# Side-chain replacements in a nanobody designed against a pectinesterase inhibitor domain

The target is a pectinesterase inhibitor domain-containing protein from Lamiales.

Target sequence: MAYSNATDTRDYIASKIKSGGGKPETLRGLKKCLGYYEEAVRILAEMLGNLDSETFSGLDKLSVEAEGYPRACEKRFGGRSPITTRNDNLIKLANICYVVALLYEYH

Starting nanobody binder, numbered sequentially: QVQLQESGGGLVQAGGSLRLSCAASGRTSSIFATGWYRQAPGKERELVATITSRGRTKYADSVRGRFTIARDNAKNTVYLQMNSLNPEDTAVYYCNALEIDLEQLERYWYWGQGTQVTVSS

Folding the sequences together gives this model.
């Protein structure tokens, strides 16, 4: 479920880019966000798998990286992207994993 | 939606033992982890021990080897066995539960009222 939300968002961004509407600045920002979401999808699969198996070593680093991609996307738009809700959802997910990592992992 | 009730605190001589209990009621199926925190006068609340729903445990360095956390799923109760107590263990002990919901992207912390543990020299 949470993994599919990230893949759905990646596909949504790709669809928005392909339809070509909007200002050139918005299109450039969405292309950057697509790159961020490609990385987020990869990291999220590992992060959520580790959470489910209670493999906590390194989960804090995975969570920080996973949080960074939607934040970078949002920053490209000054905090008001066309996908703010989707970015916020991925940030929330990463933060849940981070809270668990802090409880169970030593650095 | 989750209520936590601690018991088992009290006064004990140094070197003695106590067992704290934390009974959970309400919607307990989404609890990821249950743990014990403590707060001594003038100090910040600190983690003592946690146990996950799958049984993974963690202990503060100061209690490792002396305290044991365990869960009885049939009773929805988590225990903290405290052995070899010393005066530095004197604190209010709080039970805590972390609920996570990956469908709703929410996390909730639940706390008990606390139980006093006093270790005399």

All structures and effects on binding are computed predictions, not measurements.

## Binder loops facing target V99 and F56

Step 1 introduces I51V and R107Y, and the predicted binding outlook is positive. Binder position 51, in CDR2, only grazes target Y104 with either side chain. In CDR3, R107 rests against target V99, whereas Y107 covers both I96 and V99, and binder L98 also comes to lie against V99. An aromatic ring plausibly suits this nonpolar helix surface better than a charged arginine, although the two replacements are not tested separately. Both enter the working design.

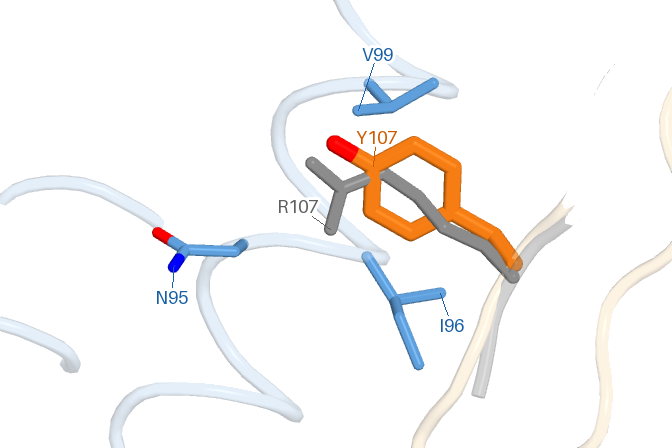
R107Y beside target N95, I96 and V99, with the old side chain gray, the new one orange and target residues blue. Throughout, dashed lines are the polar contacts of just the one model drawn; some don't hold up in repeat predictions, and the text doesn't count them.

Taken together, F32L and K58N (step 2) are predicted to disfavor binding. F32, in CDR1, spans target L51, F56 and V100, but the smaller leucine reaches only V100. CDR2 position 58 lies against target Y104 as either lysine or asparagine, while binder T50 loses its hydrogen bond to that tyrosine. Reduced hydrophobic coverage is a reasonable explanation, though either replacement could contribute. Neither is kept.

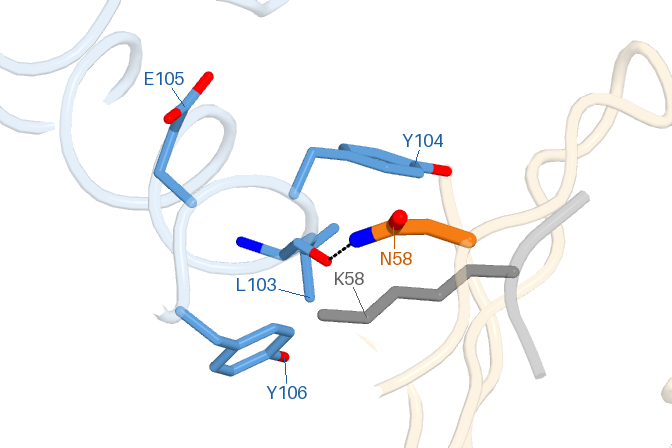
K58N with target L103, Y104, E105 and Y106.

For R54G with Y107F (step 3), the takeaway is that modelled binding deteriorates. R54, in CDR2, forms a salt bridge with target D52, hydrogen-bonds to its backbone and lies against E54, whereas glycine holds no stable contact. F107 still covers target I96 and V99, but binder F32 loses touch with L51. The missing charge pair is the most visible change, yet the cost cannot be assigned to it alone. The pair is discarded.

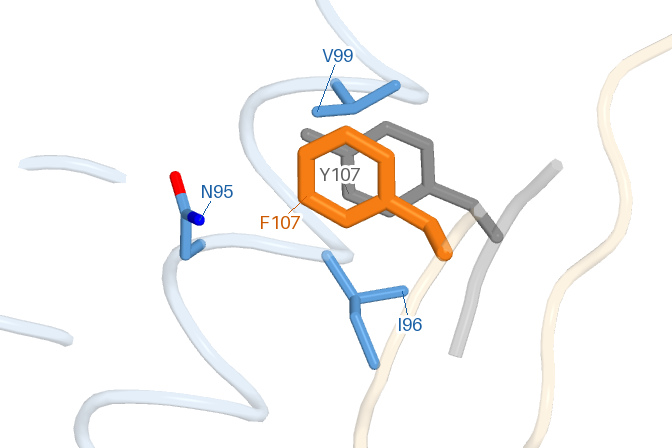
Y107F with target N95, I96 and V99.

With R56G introduced (step 4), the predicted affinity falls. This CDR2 arginine hydrogen-bonds to the backbone of target E54 and rests on E54 and F56, and glycine preserves none of this. Binder F32 also leaves target L51 and F56, and the bond from binder T50 to target Y104 disappears. A long side chain at position 56 may therefore help seat the neighboring loops, and R56 stays.

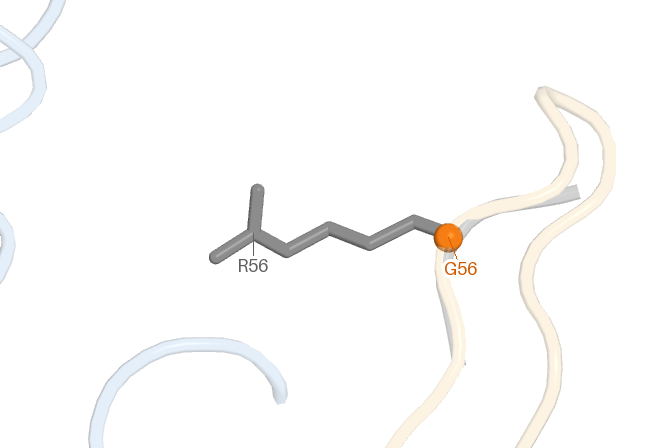
R56G, with the old binder superimposed on the new pose and no target residue near enough to be drawn.

## The target's C-terminal helix and the binder residues around it

The L98Y change (step 5) is expected to hurt binding. L98, in CDR3, contacts target V99. Tyrosine extends this to V100 and L103 and adds a hydrogen bond to the backbone of I96. These richer contacts do not explain the decline, although the ring may be awkward to accommodate. The working design keeps L98.

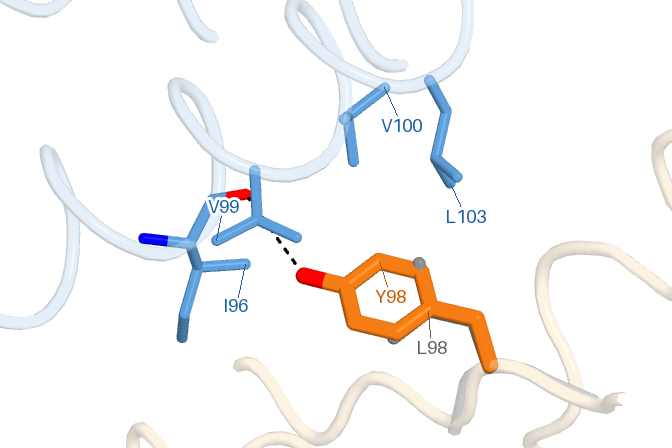
L98Y with target I96, V99, V100 and L103.

If T52L and Y107P are introduced (step 6), the predicted verdict is severe impairment. T52, in CDR2, hydrogen-bonds to target E54, but leucine has no hydroxyl and retains only the contact with Y104. Proline merely brushes target N95 and V99, giving up the ring's coverage of the helix. Binder F32 shifts from target L51 and F56 to L103, binder R56 meets target Y104, and the T50 hydrogen bond is lost. This suggests that the binder slips when both sites are weakened, and neither replacement is retained.

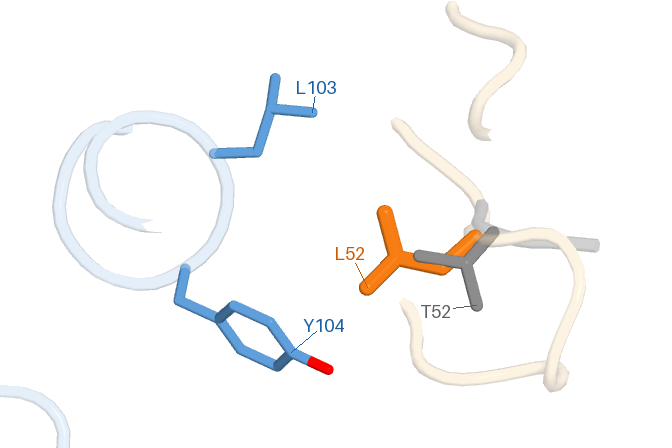
T52L near target L103 and Y104, with the old binder superimposed on the new pose.

For R54W with D101N (step 7), the computed binding outlook is strongly negative. Tryptophan cannot reproduce the salt bridge to target D52 and settles against Y104 instead. In CDR3, D101 only skims target I96, and N101 has no lasting contact. Binder F32, T50 and R56 change contacts just as in step 6, which is consistent with R54 helping to hold the binder in register, though D101N may share the responsibility. Both are set aside.

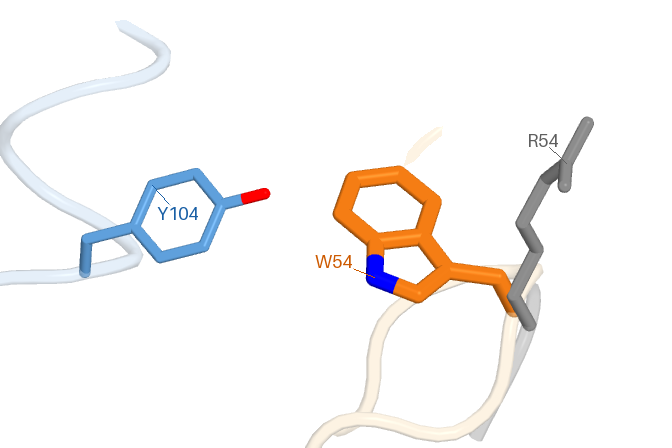
R54W near target Y104, with the old binder superimposed on the new pose.

Taken on its own, L98E (step 8) appears to disfavor binding strongly in the prediction. The variant has no reliable docked arrangement, so its contacts cannot be described. Leucine lies against target V99, and a carboxylate in this nonpolar setting would probably shed water without finding a compensating partner. L98 remains.

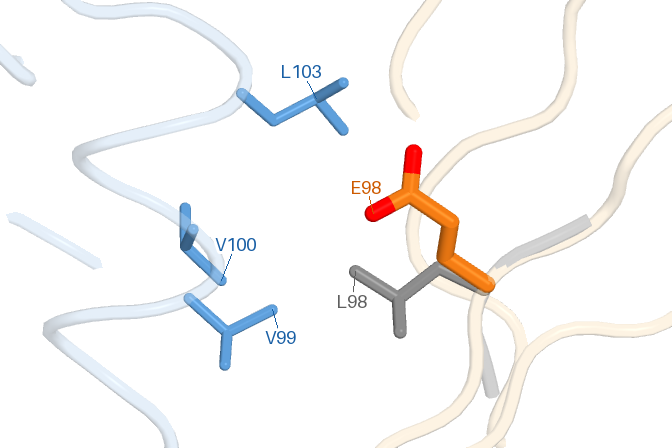
L98E with target V99, V100 and L103, the variant overlaid on the earlier design's pose.

The takeaway for R56Q with L98K (step 9) is that predicted binding deteriorates sharply. Again the binder cannot be placed with confidence. Glutamine shortens and neutralizes the side chain that reaches the backbone of target E54, while lysine puts a charge where leucine meets target V99. Given step 8, position 98 may tolerate neither sign of charge, but the effect of R56Q is unresolved. The working design is unchanged.

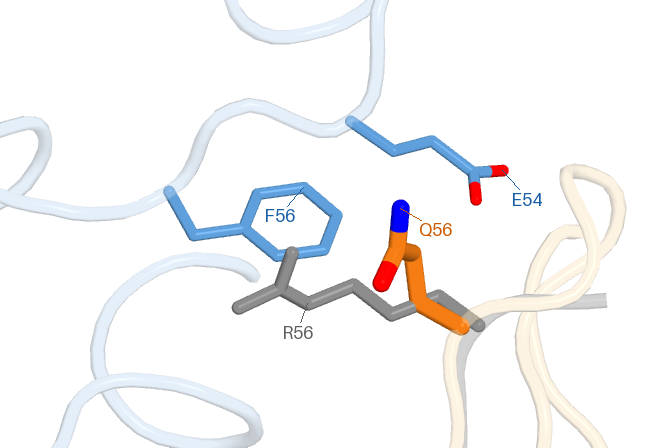
R56Q with target E54 and F56, the variant overlaid on the earlier design's pose.

## Target Y104 and its surroundings

With A33S introduced (step 10), the modelled affinity rises. A33, in CDR1, sits against target Y104, whereas serine touches L103 and Y104 only lightly. Serine adds polarity with little bulk, but it forms no new hydrogen bond to the target here, and the contacts do not account for the gain. S33 joins the working design.

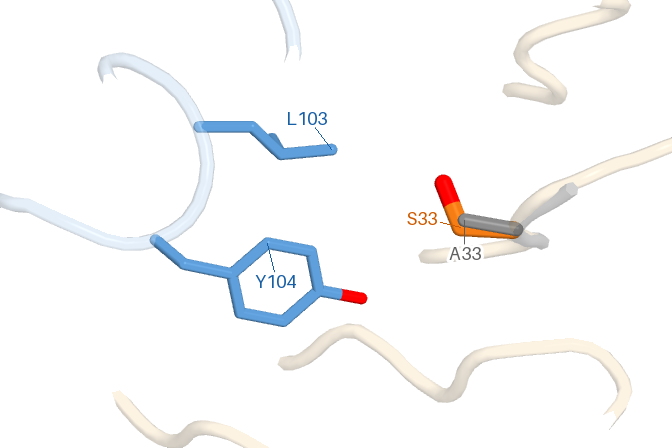
A33S with target L103 and Y104.

The combined R54H and K58Y change (step 11) is predicted to hurt binding greatly. Histidine, shorter than arginine and mostly uncharged, loses the link to target D52 and finds no other stable partner. Y58 lies against target Y104 and H107 but lacks the hydrogen bond that K58 now makes to the Y104 backbone. Binder T52 also loses its bond to target E54, and binder F32 again moves from L51 and F56 to L103. Ring contacts seem a poor substitute for these polar anchors, and neither replacement is adopted.

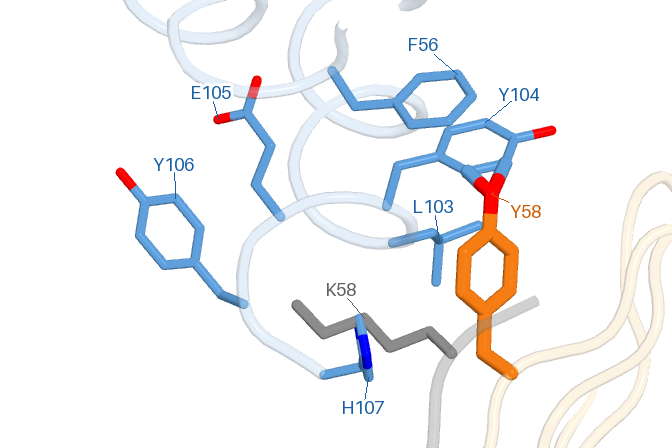
K58Y with target F56, L103, Y104, E105, Y106 and H107.

If T52F and Y107A are introduced (step 12), the expected result is impaired binding. F52 contacts target F56, L103 and Y104 but cannot hydrogen-bond to E54, which instead gains bonds from binder S53 and the backbone of binder R54. Alanine scarcely reaches target I96 and leaves V99 uncovered, and the T50 hydrogen bond is lost. The new bonds apparently fail to offset these losses, so T52 and Y107 stay.

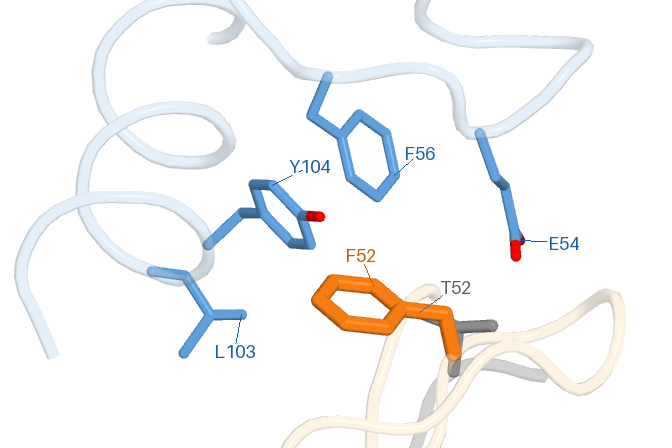
T52F with target E54, F56, L103 and Y104.

For L98V (step 13), the predicted binding outlook is strongly negative. Valine contacts target L103 in place of V99, while binder T50 loses its bond to target Y104 and binder T52 separates from target F56. Because a larger ring, a charged side chain and now a shorter branched one all fare worse, position 98 seems to depend on leucine's shape as well as its hydrophobicity. L98 is retained.

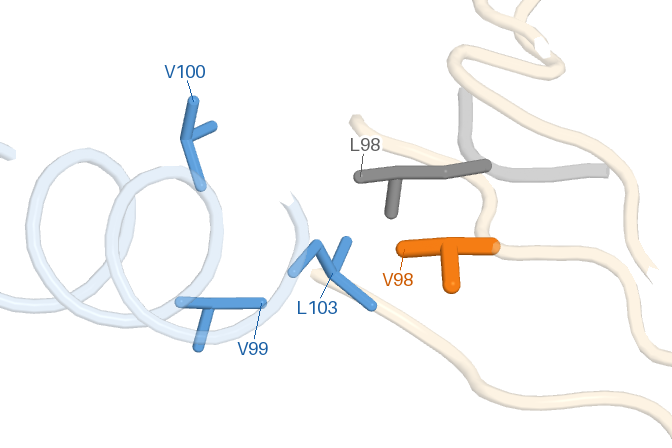
L98V with target V99, V100 and L103.

## CDR3 along target residues 89 to 99

Taken together, T50G and L105Q (step 14) are predicted to favor binding. Glycine removes the CDR2 threonine's hydrogen bond to target Y104, and binder S33 now bonds to that tyrosine, perhaps using the vacated space. Binder R54 gains a contact with target S53 and a backbone hydrogen bond to E54, while binder L98 loses its contact with V99. In CDR3, Q105 lies against target N89, K92 and L93, as leucine does, and its amide may suit this partly polar patch. The individual contributions are not separated, and both replacements enter the working design.

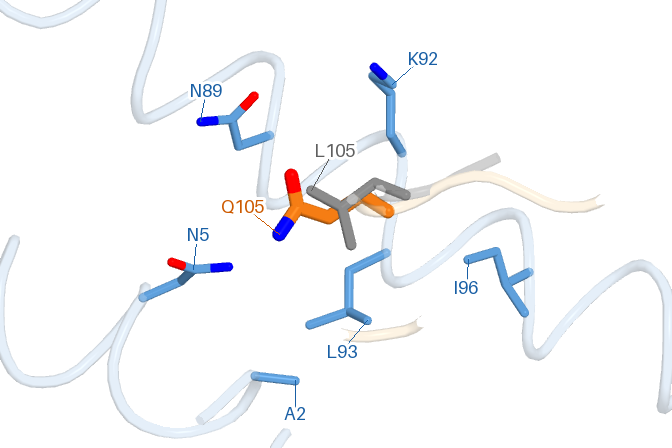
L105Q with target A2, N5, N89, K92, L93 and I96.

For Y107F alone (step 15), the takeaway is that computed binding deteriorates. Both rings cover target I96 and V99, so the contacts leave the difference unexplained. The result implies some benefit from the tyrosine hydroxyl, and it cautions against attributing step 3 entirely to R54G. Y107 is kept.

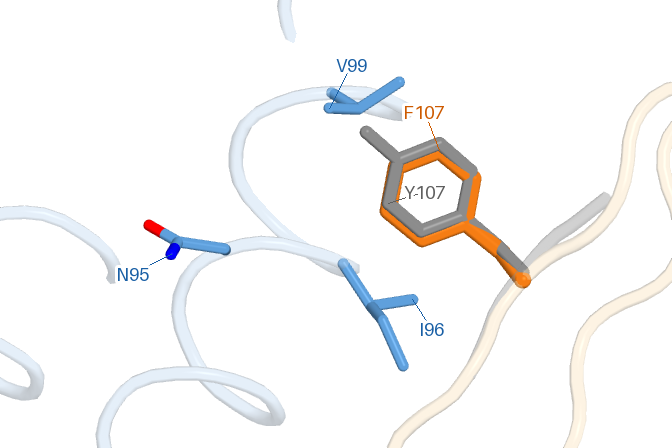
Y107F with target N95, I96 and V99.

With R56K and Q105L introduced (step 16), the predicted affinity holds roughly steady. Lysine, also long and positive, preserves the hydrogen bond to the backbone of target E54, while its packing shifts from E54 to F56. L105 meets the same target residues as glutamine, although binder L102 loses contact with target L93. Both positions may tolerate these alternatives, unless opposing effects cancel. The working design keeps R56 and Q105.

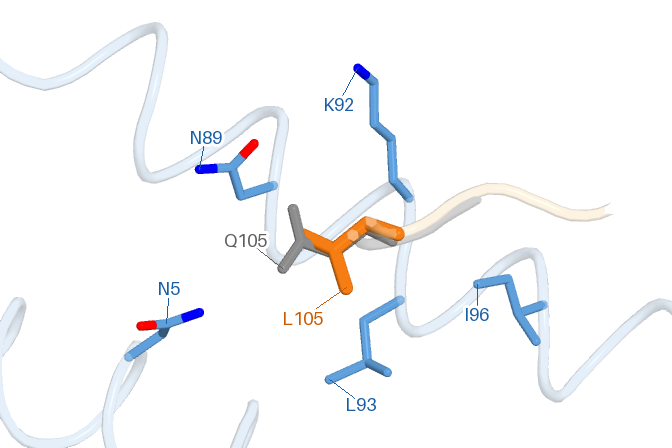
Q105L with target N5, N89, K92, L93 and I96.

## CDR1 and CDR2 between target D52 and H107

The T52G and R54Y change (step 17) is expected to hurt binding severely. No dependable pose emerges. The pair removes both the hydroxyl that bonds to target E54 and the positive charge that pairs with target D52, probably leaving CDR2 with little hold on this acidic stretch. Neither replacement is carried forward.

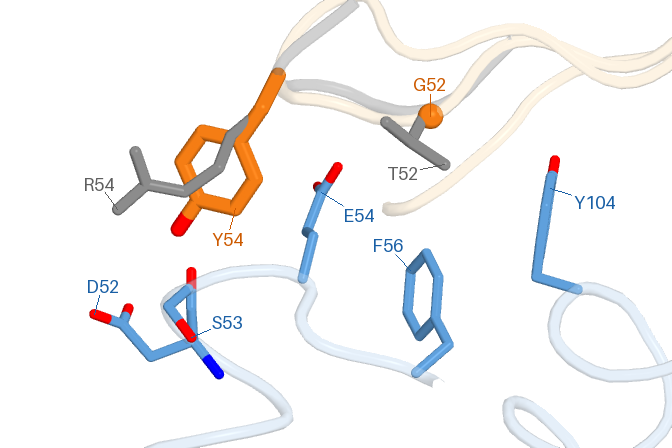
T52G and R54Y with target D52, S53, E54, F56 and Y104, the variant overlaid on the earlier design's pose.

If F32L and S33L are introduced (step 18), the modelled verdict is severe impairment, and the binder's placement becomes uncertain. In the working design, F32 contacts target L51, E54, F56, V100 and Y104, and S33 hydrogen-bonds to Y104. Leucine would probably underfill the first site and crowd the second, where it also lacks a hydroxyl. Both replacements are dropped.

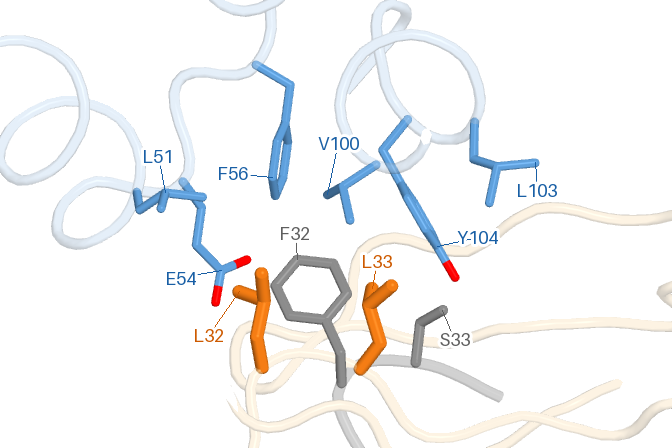
F32L and S33L with target L51, E54, F56, V100, L103 and Y104.

For K58L (step 19), the predicted binding outlook is strongly negative. Leucine preserves the contacts with target Y104 and H107 but loses lysine's hydrogen bond to the backbone of L103. Binder T52, R54 and E103 also separate from target F56, S53 and M1, respectively. Together with the asparagine and tyrosine variants, this suggests a need for a long, flexible donor that can reach backbone carbonyls at the end of the helix. K58 stays.

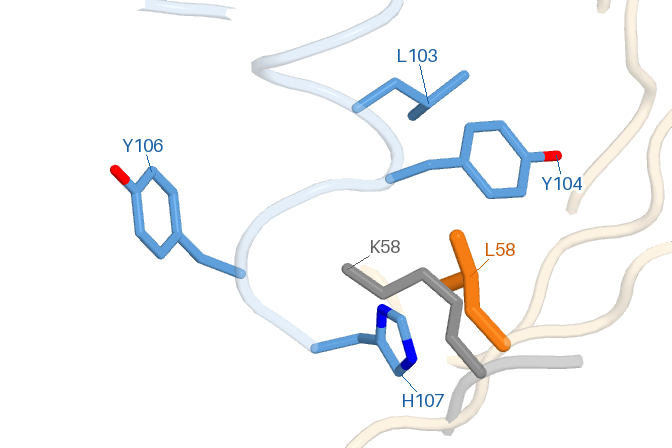
K58L with target L103, Y104, Y106 and H107.

## The resulting interface

The best design is that of step 14, carrying A33S, T50G, I51V, L105Q and R107Y. It is predicted to bind far better than the starting nanobody, and its interface is modelled with moderate confidence.

Final binder sequence: QVQLQESGGGLVQAGGSLRLSCAASGRTSSIFSTGWYRQAPGKERELVAGVTSRGRTKYADSVRGRFTIARDNAKNTVYLQMNSLNPEDTAVYYCNALEIDLEQQEYYWYWGQGTQVTVSS

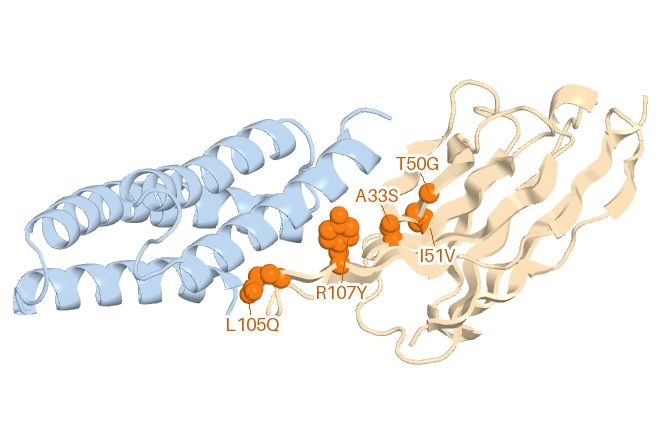
The whole final complex, with the target pale blue, the binder pale orange and side chains that differ from the start as orange spheres.

The predictions favor a binder that covers the target's nonpolar helix face and anchors itself with polar groups alongside. Binder position 32 suits a phenylalanine spanning target L51, F56 and V100, and position 107 suits a tyrosine over I96 and V99. Leucine is preferred at 98, even though its V99 contact is absent from the final model. Binder I100, L102 and W109 extend the hydrophobic coverage and E106 forms a salt bridge with target K92, but these positions are untested.

Around target Y104, the favored combination is a small hydrogen-bonding serine at binder position 33, glycine at 50, and a lysine at 58 that reaches the target backbone. Target D52 and E54 are best met by binder T52 and R54, with a long, positive side chain at 56. Position 105 appears to accept glutamine or leucine.

The predictions argue against a charge or a change of shape at binder position 98, loss of the tyrosine at 107, and glycine or hydrophobic side chains in place of the polar CDR2 anchors at 52, 54, 56 and 58. Several of these preferences rest on paired replacements, and additional contacts alone do not ensure better predicted binding.